# Shaping a minibinder for a Pseudoclavibacter ankyrin repeat protein

The target is an ankyrin repeat domain-containing protein from Pseudoclavibacter.

Target sequence: MPNRAHRAEEDSLEAFLADYTPDEATFSLSTGDTPLLRVMLNPDLEARLRIAERLLDDGADASVTLSSGLNALHLLFSNREHDLDGEAALVARLVAGGADANAVSKRHGPPLLAMIDSGMGSLPGVGVVIDAITESTTIDLEVLVNRRGRPRKTLREEIATTDWRIPDVRARLGVPQQA

Starting binder: EEPAWFREADEMFRRLIAKRGAASVLAAADSDDDDDDELMPEFKAFLSGFPRARRIFYLDMLIEKYKGLASQ

Folding the sequences together gives this model.
């Protein structure tokens, strides 16, 4: 049984499409390993966006999670490099298709914590991605964030107090910085 | 067919488990505090060569794969 999911992670758009069939979009291992989750790891920004869109067009499950609770939003937001406008459209599709913007992974917290910890939240213009989430759901600022230290903070408290420079995130969520 | 670098990470994880025990390795891998973690310096050096999204994805898969070893 060939597993093509890893190709979504590594291929250029042209290489991926050369022998792609729509049946691949719904391929899944019991762990939740799918082409849709893998494509979020692709460092080629055009391939990431266009392959993800093609997989969704062909029936990929936007709500898929790994056994740990990581979903497509966690993985996408963990990248350093982004096409923010293109990814805002992708995020809106993912959320509308059932990707839980408030899902707490065992080790990495909610997707917005992944955005902060990767540095994505500090990018100018990141507010369009937050708007894409809030277009169809509410970000739960009261979830407890997954830090191995104690005491735990809510996501609201983490956004307010983090050393990361995240003015667009704070403005969009209405969370002023605290000293 | 997994990439060669993932197979290398899996082999390194297995070697650490054989040397130090599954509970110790899984606890260390699950921590975001690696300042005083002498248990996994080679593994951390290896992972630091990969983008964060890939580290998160594959480390999570390895942890879930080996999570049952301490209970056997």
């Amino acid at each position: 049984m060939p597993n093509r999911a890893h190709r979504a992670e590594e291929d250029s758009l042209e290489a991926f499409l050369a022998d792609y069939t729509p049946d691949e979009a719904t391929f899944s291992l019991s762990t939740g390993d799918t082409p849709l989750l893998r494509v979020m790891l692709n460092p080629d920004l055009e391939a990431r966006l266009r392959i993800a869109e093609r997989l969704l067009d062909d029936g990929a499950d936007a709500s898929v999670t790994l056994s740990s609770g990581l979903n497509a939003l966690h993985l996408l937001f963990s990248n350093r490099e982004h096409d923010l406008d293109g990814e805002a459209a992708l995020v809106a599709r993912l959320v509308a298709g059932g990707a839980d913007a408030n899902a707490v992974s065992k080790r990495h917290g909610p997707p917005l914590l992944a955005m902060i910890d990767s540095g994505m939240g500090s990018l100018p213009g990141v507010g369009v991605v937050i708007d894409a989430i809030t277009e169809s759901t509410t970000i739960d600022l009261e979830v407890l964030v997954n830090r191995r230290g104690r005491p735990r903070k809510t996501l609201r408290e983490e956004i307010a107090t983090t050393d990361w420079r995240i003015p667009d995130v704070r403005a969009r969520l209405g969370v002023p910085q605290q000293a | 067919e997994e990439p060669a670098w993932f197979r290398e990470a899996d082999e390194m994880f297995r070697r650490l488990i054989a040397k130090r025990g599954a509970a110790s390795v899984l606890a260390a891998a699950d921590s975001d505090d690696d300042d005083d973690d002498e248990l996994m310096p080679e593994f951390k050096a290896f992972l630091s060569g990969f983008p964060r999204a890939r580290r998160i994805f594959y480390l999570d898969m390895l942890i879930e794969k080996y999570k049952g070893l301490a209970s056997q």

All structures and effects on binding described here come from computation, with no experiment behind them.

## The end of helix 2 and the front of helix 4

S31D+D32G probably makes no difference to binding. These binder positions, where helix 2 runs into a loop, only graze target R148. D31 loses that touch and G32 keeps it, while binder D30 gains contact with target K106. The starting binder remains the working design.

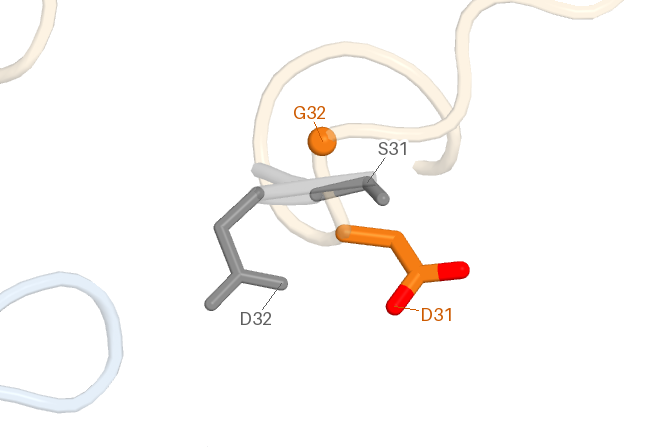
S31D+D32G, with the old binder laid onto the new pose and no target residue near enough to draw; close-ups show old side chains gray, new ones orange and target residues blue. Only one of the repeated predictions is pictured each time, with dashes for its possible hydrogen bonds; the text counts only contacts that most of the models share.

The mutant A53S+R54D gives a predicted loss of affinity. In helix 4, A53 rests against target S78 and N79, and R54 forms a salt bridge with target E9. Afterward the binder shifts: S53 hydrogen-bonds to target E9 and R38, and D54 pairs with target H6 and R38. Salt bridges from binder E2 and D30 disappear, so the new contacts may not repay the old ones.

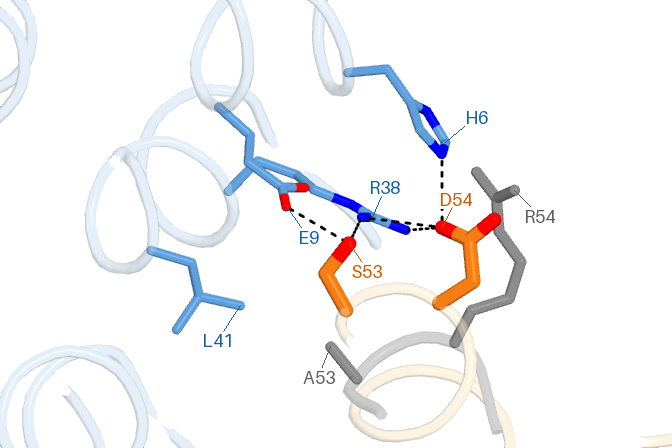
A53S+R54D near target H6, E9, R38 and L41, with the old binder laid onto the new pose.

With A27E+D33E+M61I in place, the binder appears to match the working design. Binder positions 27 and 33 make no lasting contact either way. I61 packs against target D33 and L66, where methionine only brushed target D33 and R38. Binder R52 and D60 lose some packing, perhaps offsetting this, and the replacements are not kept.

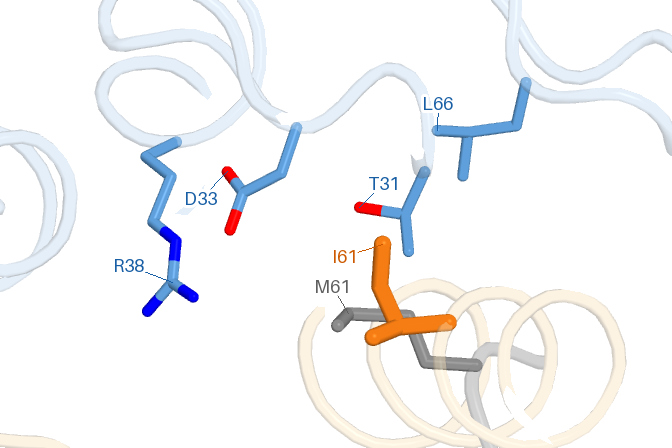
M61I beside target T31, D33, R38 and L66.

For R52Q+A53P+I63A+E64P, the binding outlook is likely strongly negative. No reliable pose emerges. The replacements remove the side chains that bridge binder R52 to target D117 and binder E64 to target R107. They also put prolines into helix 4, and because proline cannot donate a backbone hydrogen bond, a distorted helix is another plausible cause.

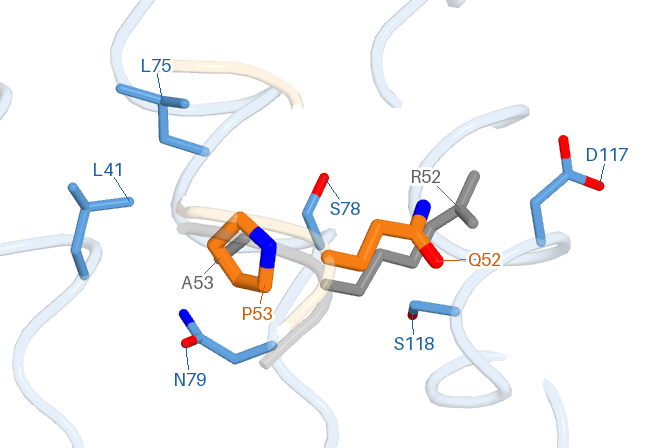
R52Q and A53P with target L41, L75, S78, N79, D117 and S118.

## Position 61 and the ends of the chain

Once D30E+S31D+D32G+M61I is considered, binding is expected to increase, and this becomes the working design. I61 again settles against target D33 and L66, although E30 gives up the aspartate's salt bridge to target R107. Elsewhere, binder P3 and R54 both reach target E10. All but D30E have already appeared in neutral mutants, so the gain may depend on the combination.

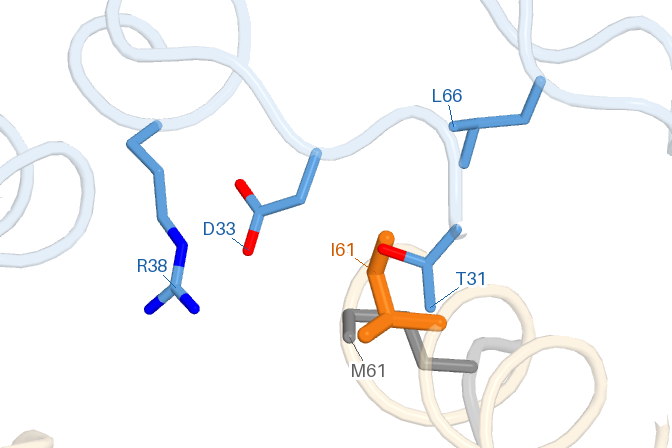
M61I among target T31, D33, R38 and L66.

It seems that E1S+G68I is favorable to binding, and both replacements are carried forward. Position 1 hydrogen-bonds to target H6 through the backbone before and after. Near the end of helix 4, glycine makes no steady contact, whereas I68 packs against target S30 and T31. Isoleucine also suits a helix better than glycine, making it the likelier contributor, though it is not tested alone.

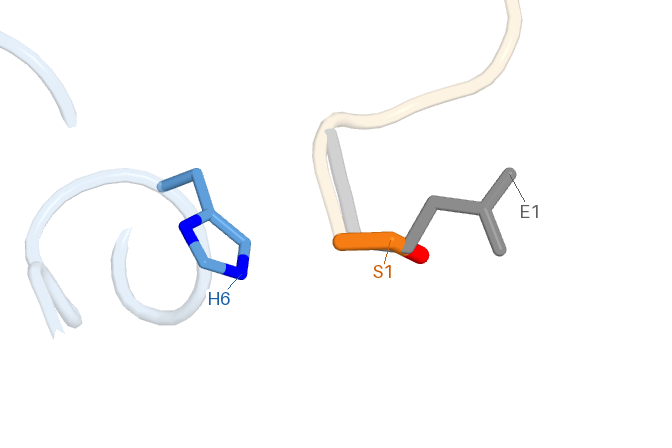
E1S next to target H6.

F57P+I68V probably impairs binding severely, and the model cannot place the binder with confidence. Binder F57 fills a largely hydrophobic pocket lined by target L37, L41, L66 and L75, with D33 and R38 alongside. Proline would both empty that pocket and strain helix 4. This looks more damaging than trimming a methyl group from I68, although the effects are not separated.

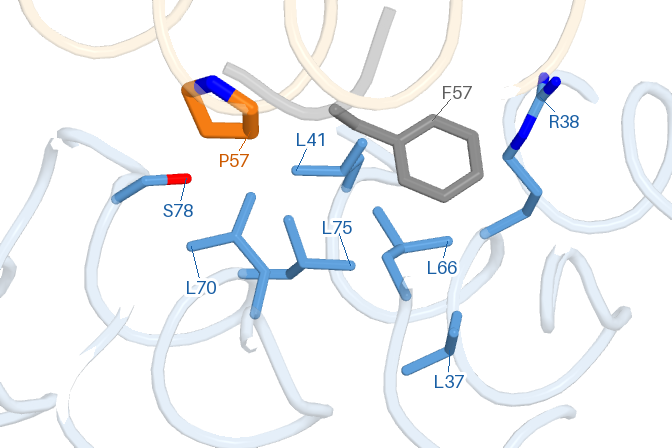
F57P with target L37, R38, L41, L66, L70, L75 and S78.

## Helix 2 and the flanks of helix 4

The mutant A27E+A29L is predicted to leave affinity about level and is not adopted. Binder position 27 stays clear of the target, and position 29 only skims target R107 as either alanine or leucine. Extra charge or bulk presumably achieves little without a partner within reach.

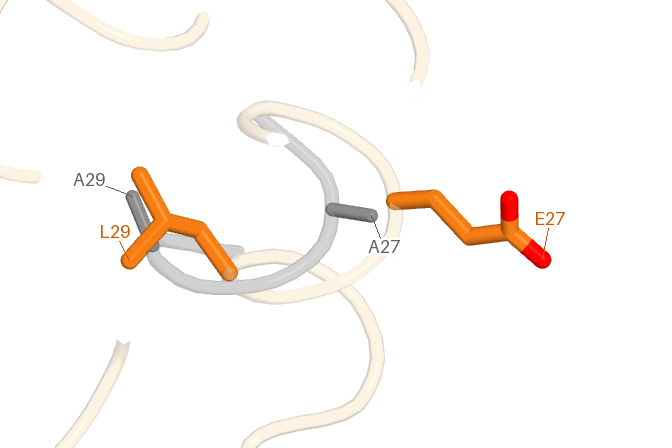
A27E+A29L, with no target residue near enough to draw.

With R54I+I61Y+E64V in place, the binder appears to fall far below the working design, and no dependable pose is found. Isoleucine cannot replace the salt bridges from R54 to target E9 and E10, nor valine the hydrogen bond from E64 to target S67. Tyrosine may also crowd the space I61 occupies against target T31, D33 and L66. Any of these could contribute.

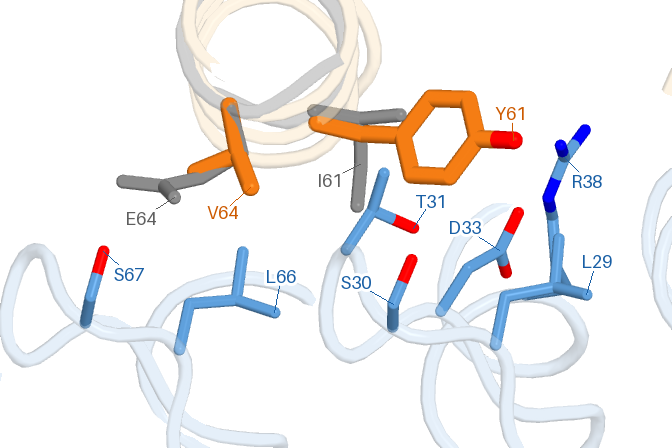
I61Y and E64V, laid onto the earlier design's pose, with target L29, S30, T31, D33, R38, L66 and S67.

The binding outlook for A29L+E30D+G32D is likely neutral. Binder D30 forms salt bridges with target K106 and R107, replacing a backbone hydrogen bond to R107, and D32 leans on target K106. L29 still hardly reaches the target. Exposed ion pairs compete with water, which may explain why better charge matching brings no clear gain. The working design stands.

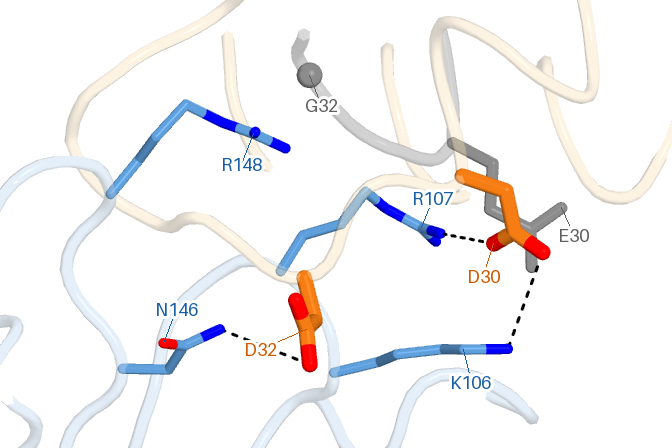
E30D and G32D near target K106, R107, N146 and R148.

Once A29Y+R54M+E64D is considered, binding is expected to decrease sharply. D64 preserves the hydrogen bond to target S67 but no longer packs on target T31, and Y29 makes a backbone hydrogen bond to target R107. Uncharged M54 merely grazes target E9 and L41, while binder R52 loses its bridge to target D117. Every mutant lacking R54 so far has fared worse, suggesting that target E9 and E10 favor a positive partner.

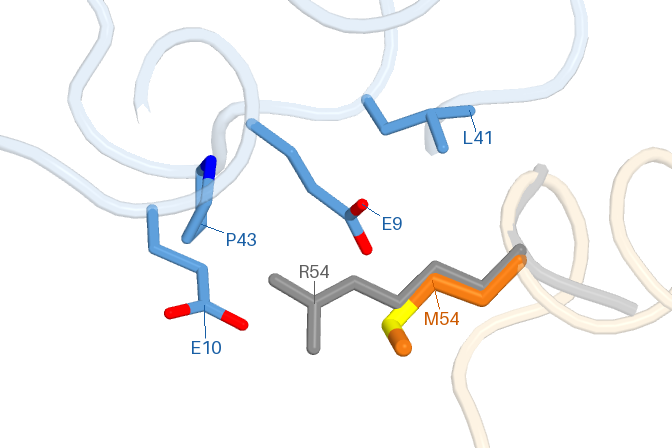
R54M with target E9, E10, L41 and P43.

## Around the binding face

It seems that W5P+A23D+F50L favors binding, so it becomes the working design. Binder W5, in helix 1, only brushes target E10, and none of the new residues touches the target steadily. Binder D33 gains a salt bridge with target R148, while R54 loses its packing against target E9. These contacts do not readily explain the gain, which may be an indirect effect on the binder's shape.

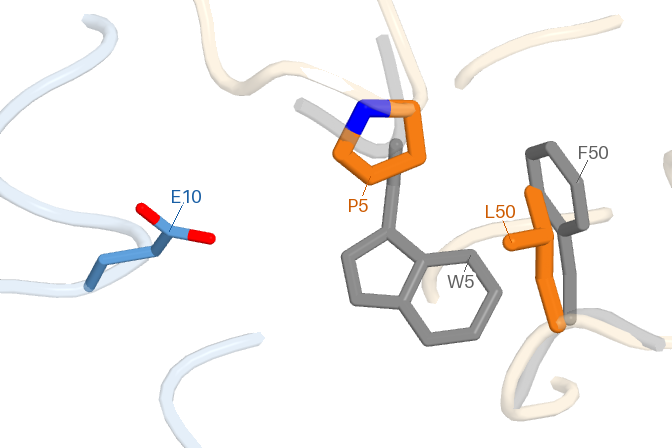
W5P and F50L, with target E10.

G32D+I61M+I68P probably impairs binding. D32 gains a backbone hydrogen bond to target R148, but M61 misses target L66, and P68 loses hold of target S30 and T31. Binder F57 also slips away from target D33 and L37. Since G32D was tolerated in an earlier mutant, poorer packing along helix 4 is the likelier explanation.

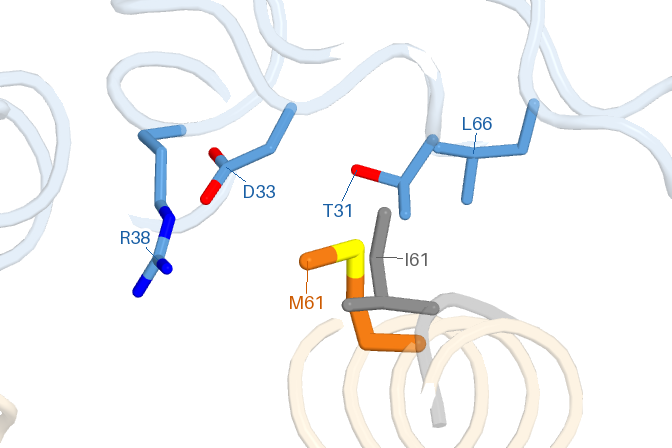
I61M beside target T31, D33, R38 and L66.

## The N-terminal loop and the core of helix 4

The mutant E2Y+A53G+I56T+I63F gives a predicted drop in affinity. Y2 lies against target H6 and R38 but forfeits the glutamate's salt bridge to R38. G53 has little to offer target S78. T56 hydrogen-bonds to target H108 yet abandons target L70, and F63 stays marginal. Binder R52 moves away from target S78 and D117. The new polar contacts apparently fail to compensate for these losses.

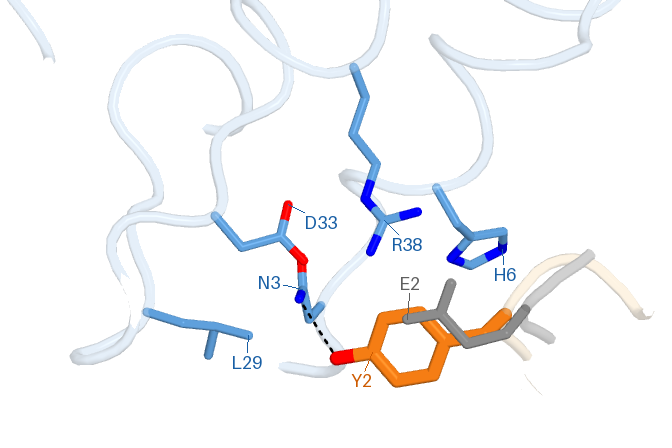
E2Y with target N3, H6, L29, D33 and R38.

With E2Y+I61F+E64V in place, the binder appears to underperform the working design. Y2 trades the bridge to target R38 for a hydrogen bond to target N3. V64 still touches target T31 but cannot hydrogen-bond to S67. F61 lies on target T31 and D33, missing L66, and binder F57 again loses target D33 and L37. Compact, branched isoleucine may fit beside F57 better than either methionine or an aromatic ring.

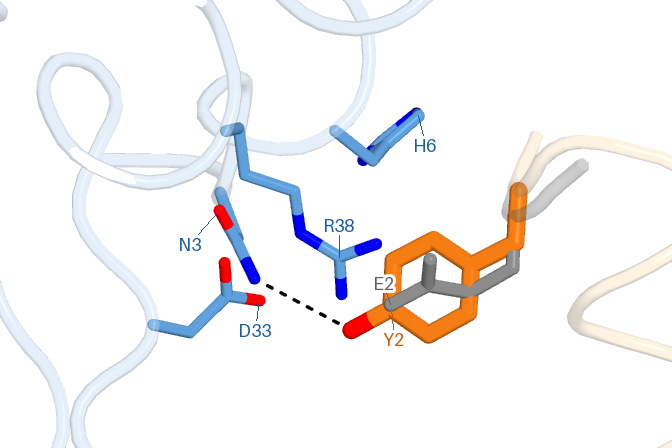
E2Y near target N3, H6, D33 and R38.

For P3R+E30Q+F57Q, the binding outlook is likely very negative, with no trustworthy pose. The replacements remove the proline lying against target E10, the charge paired with target K106, and the ring in the leucine pocket. Glutamine is helix-friendly but polar, so this result and the F57P mutant together suggest that the pocket needs a hydrophobic occupant, though neither isolates position 57.

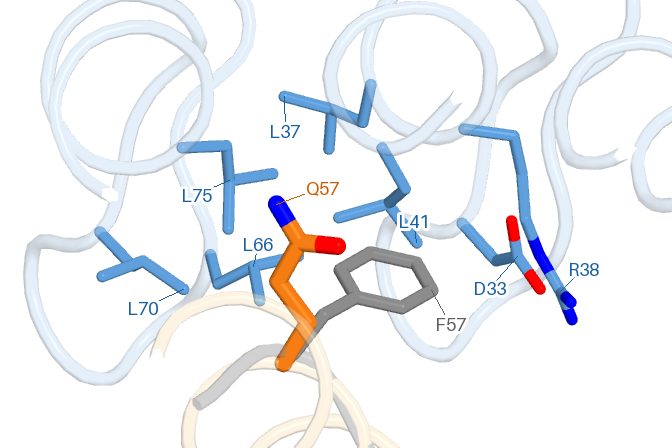
F57Q, laid onto the earlier design's pose, with target D33, L37, R38, L41, L66, L70 and L75.

## What this target wants from a binder

The best design carries E1S+W5P+A23D+D30E+S31D+D32G+F50L+M61I+G68I. It has a confidently modelled interface and is predicted to bind far better than the starting binder.

Final binder: SEPAPFREADEMFRRLIAKRGADSVLAAAEDGDDDDDELMPEFKAFLSGLPRARRIFYLDILIEKYKILASQ

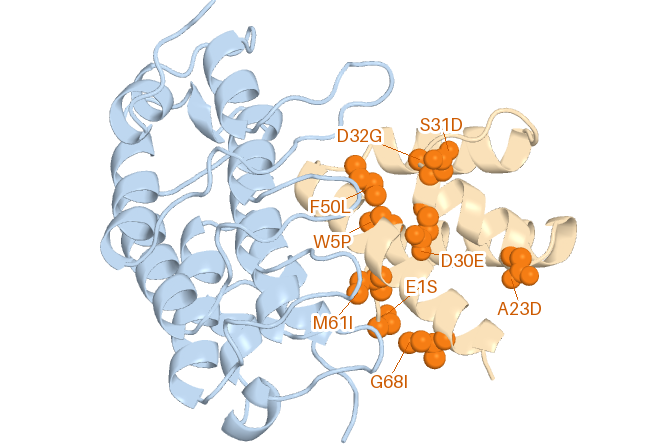
The final complex, with the target pale blue, the binder pale orange and side chains that differ from the start as orange spheres.

The predictions favor an unbroken helix 4 with a hydrophobic face. Binder F57 fills the leucine pocket, I56 covers target L70 and H108, and I61 meets target D33 and L66. Small A53 sits against target S78, and I68 extends the packing to target S30 and T31.

Around that face, they favor complementary charges and hydrogen bonds. Binder R52 pairs with target D117, and R54 with target E9 and E10. Binder E2 meets target R38, D60 meets target R107 and S68, and E64 meets target S67, while Y58 hydrogen-bonds to target E9. Acidic residues at binder positions 30 and 33 face the basic target loops, where further ion pairs seem to add little.

Because replacements always come in groups, these preferences are inferences. The predictions argue against prolines in helix 4, a polar residue at 57, aromatic rings at 61, and giving up the positive charge at 54 or the glutamate at 2 or 64.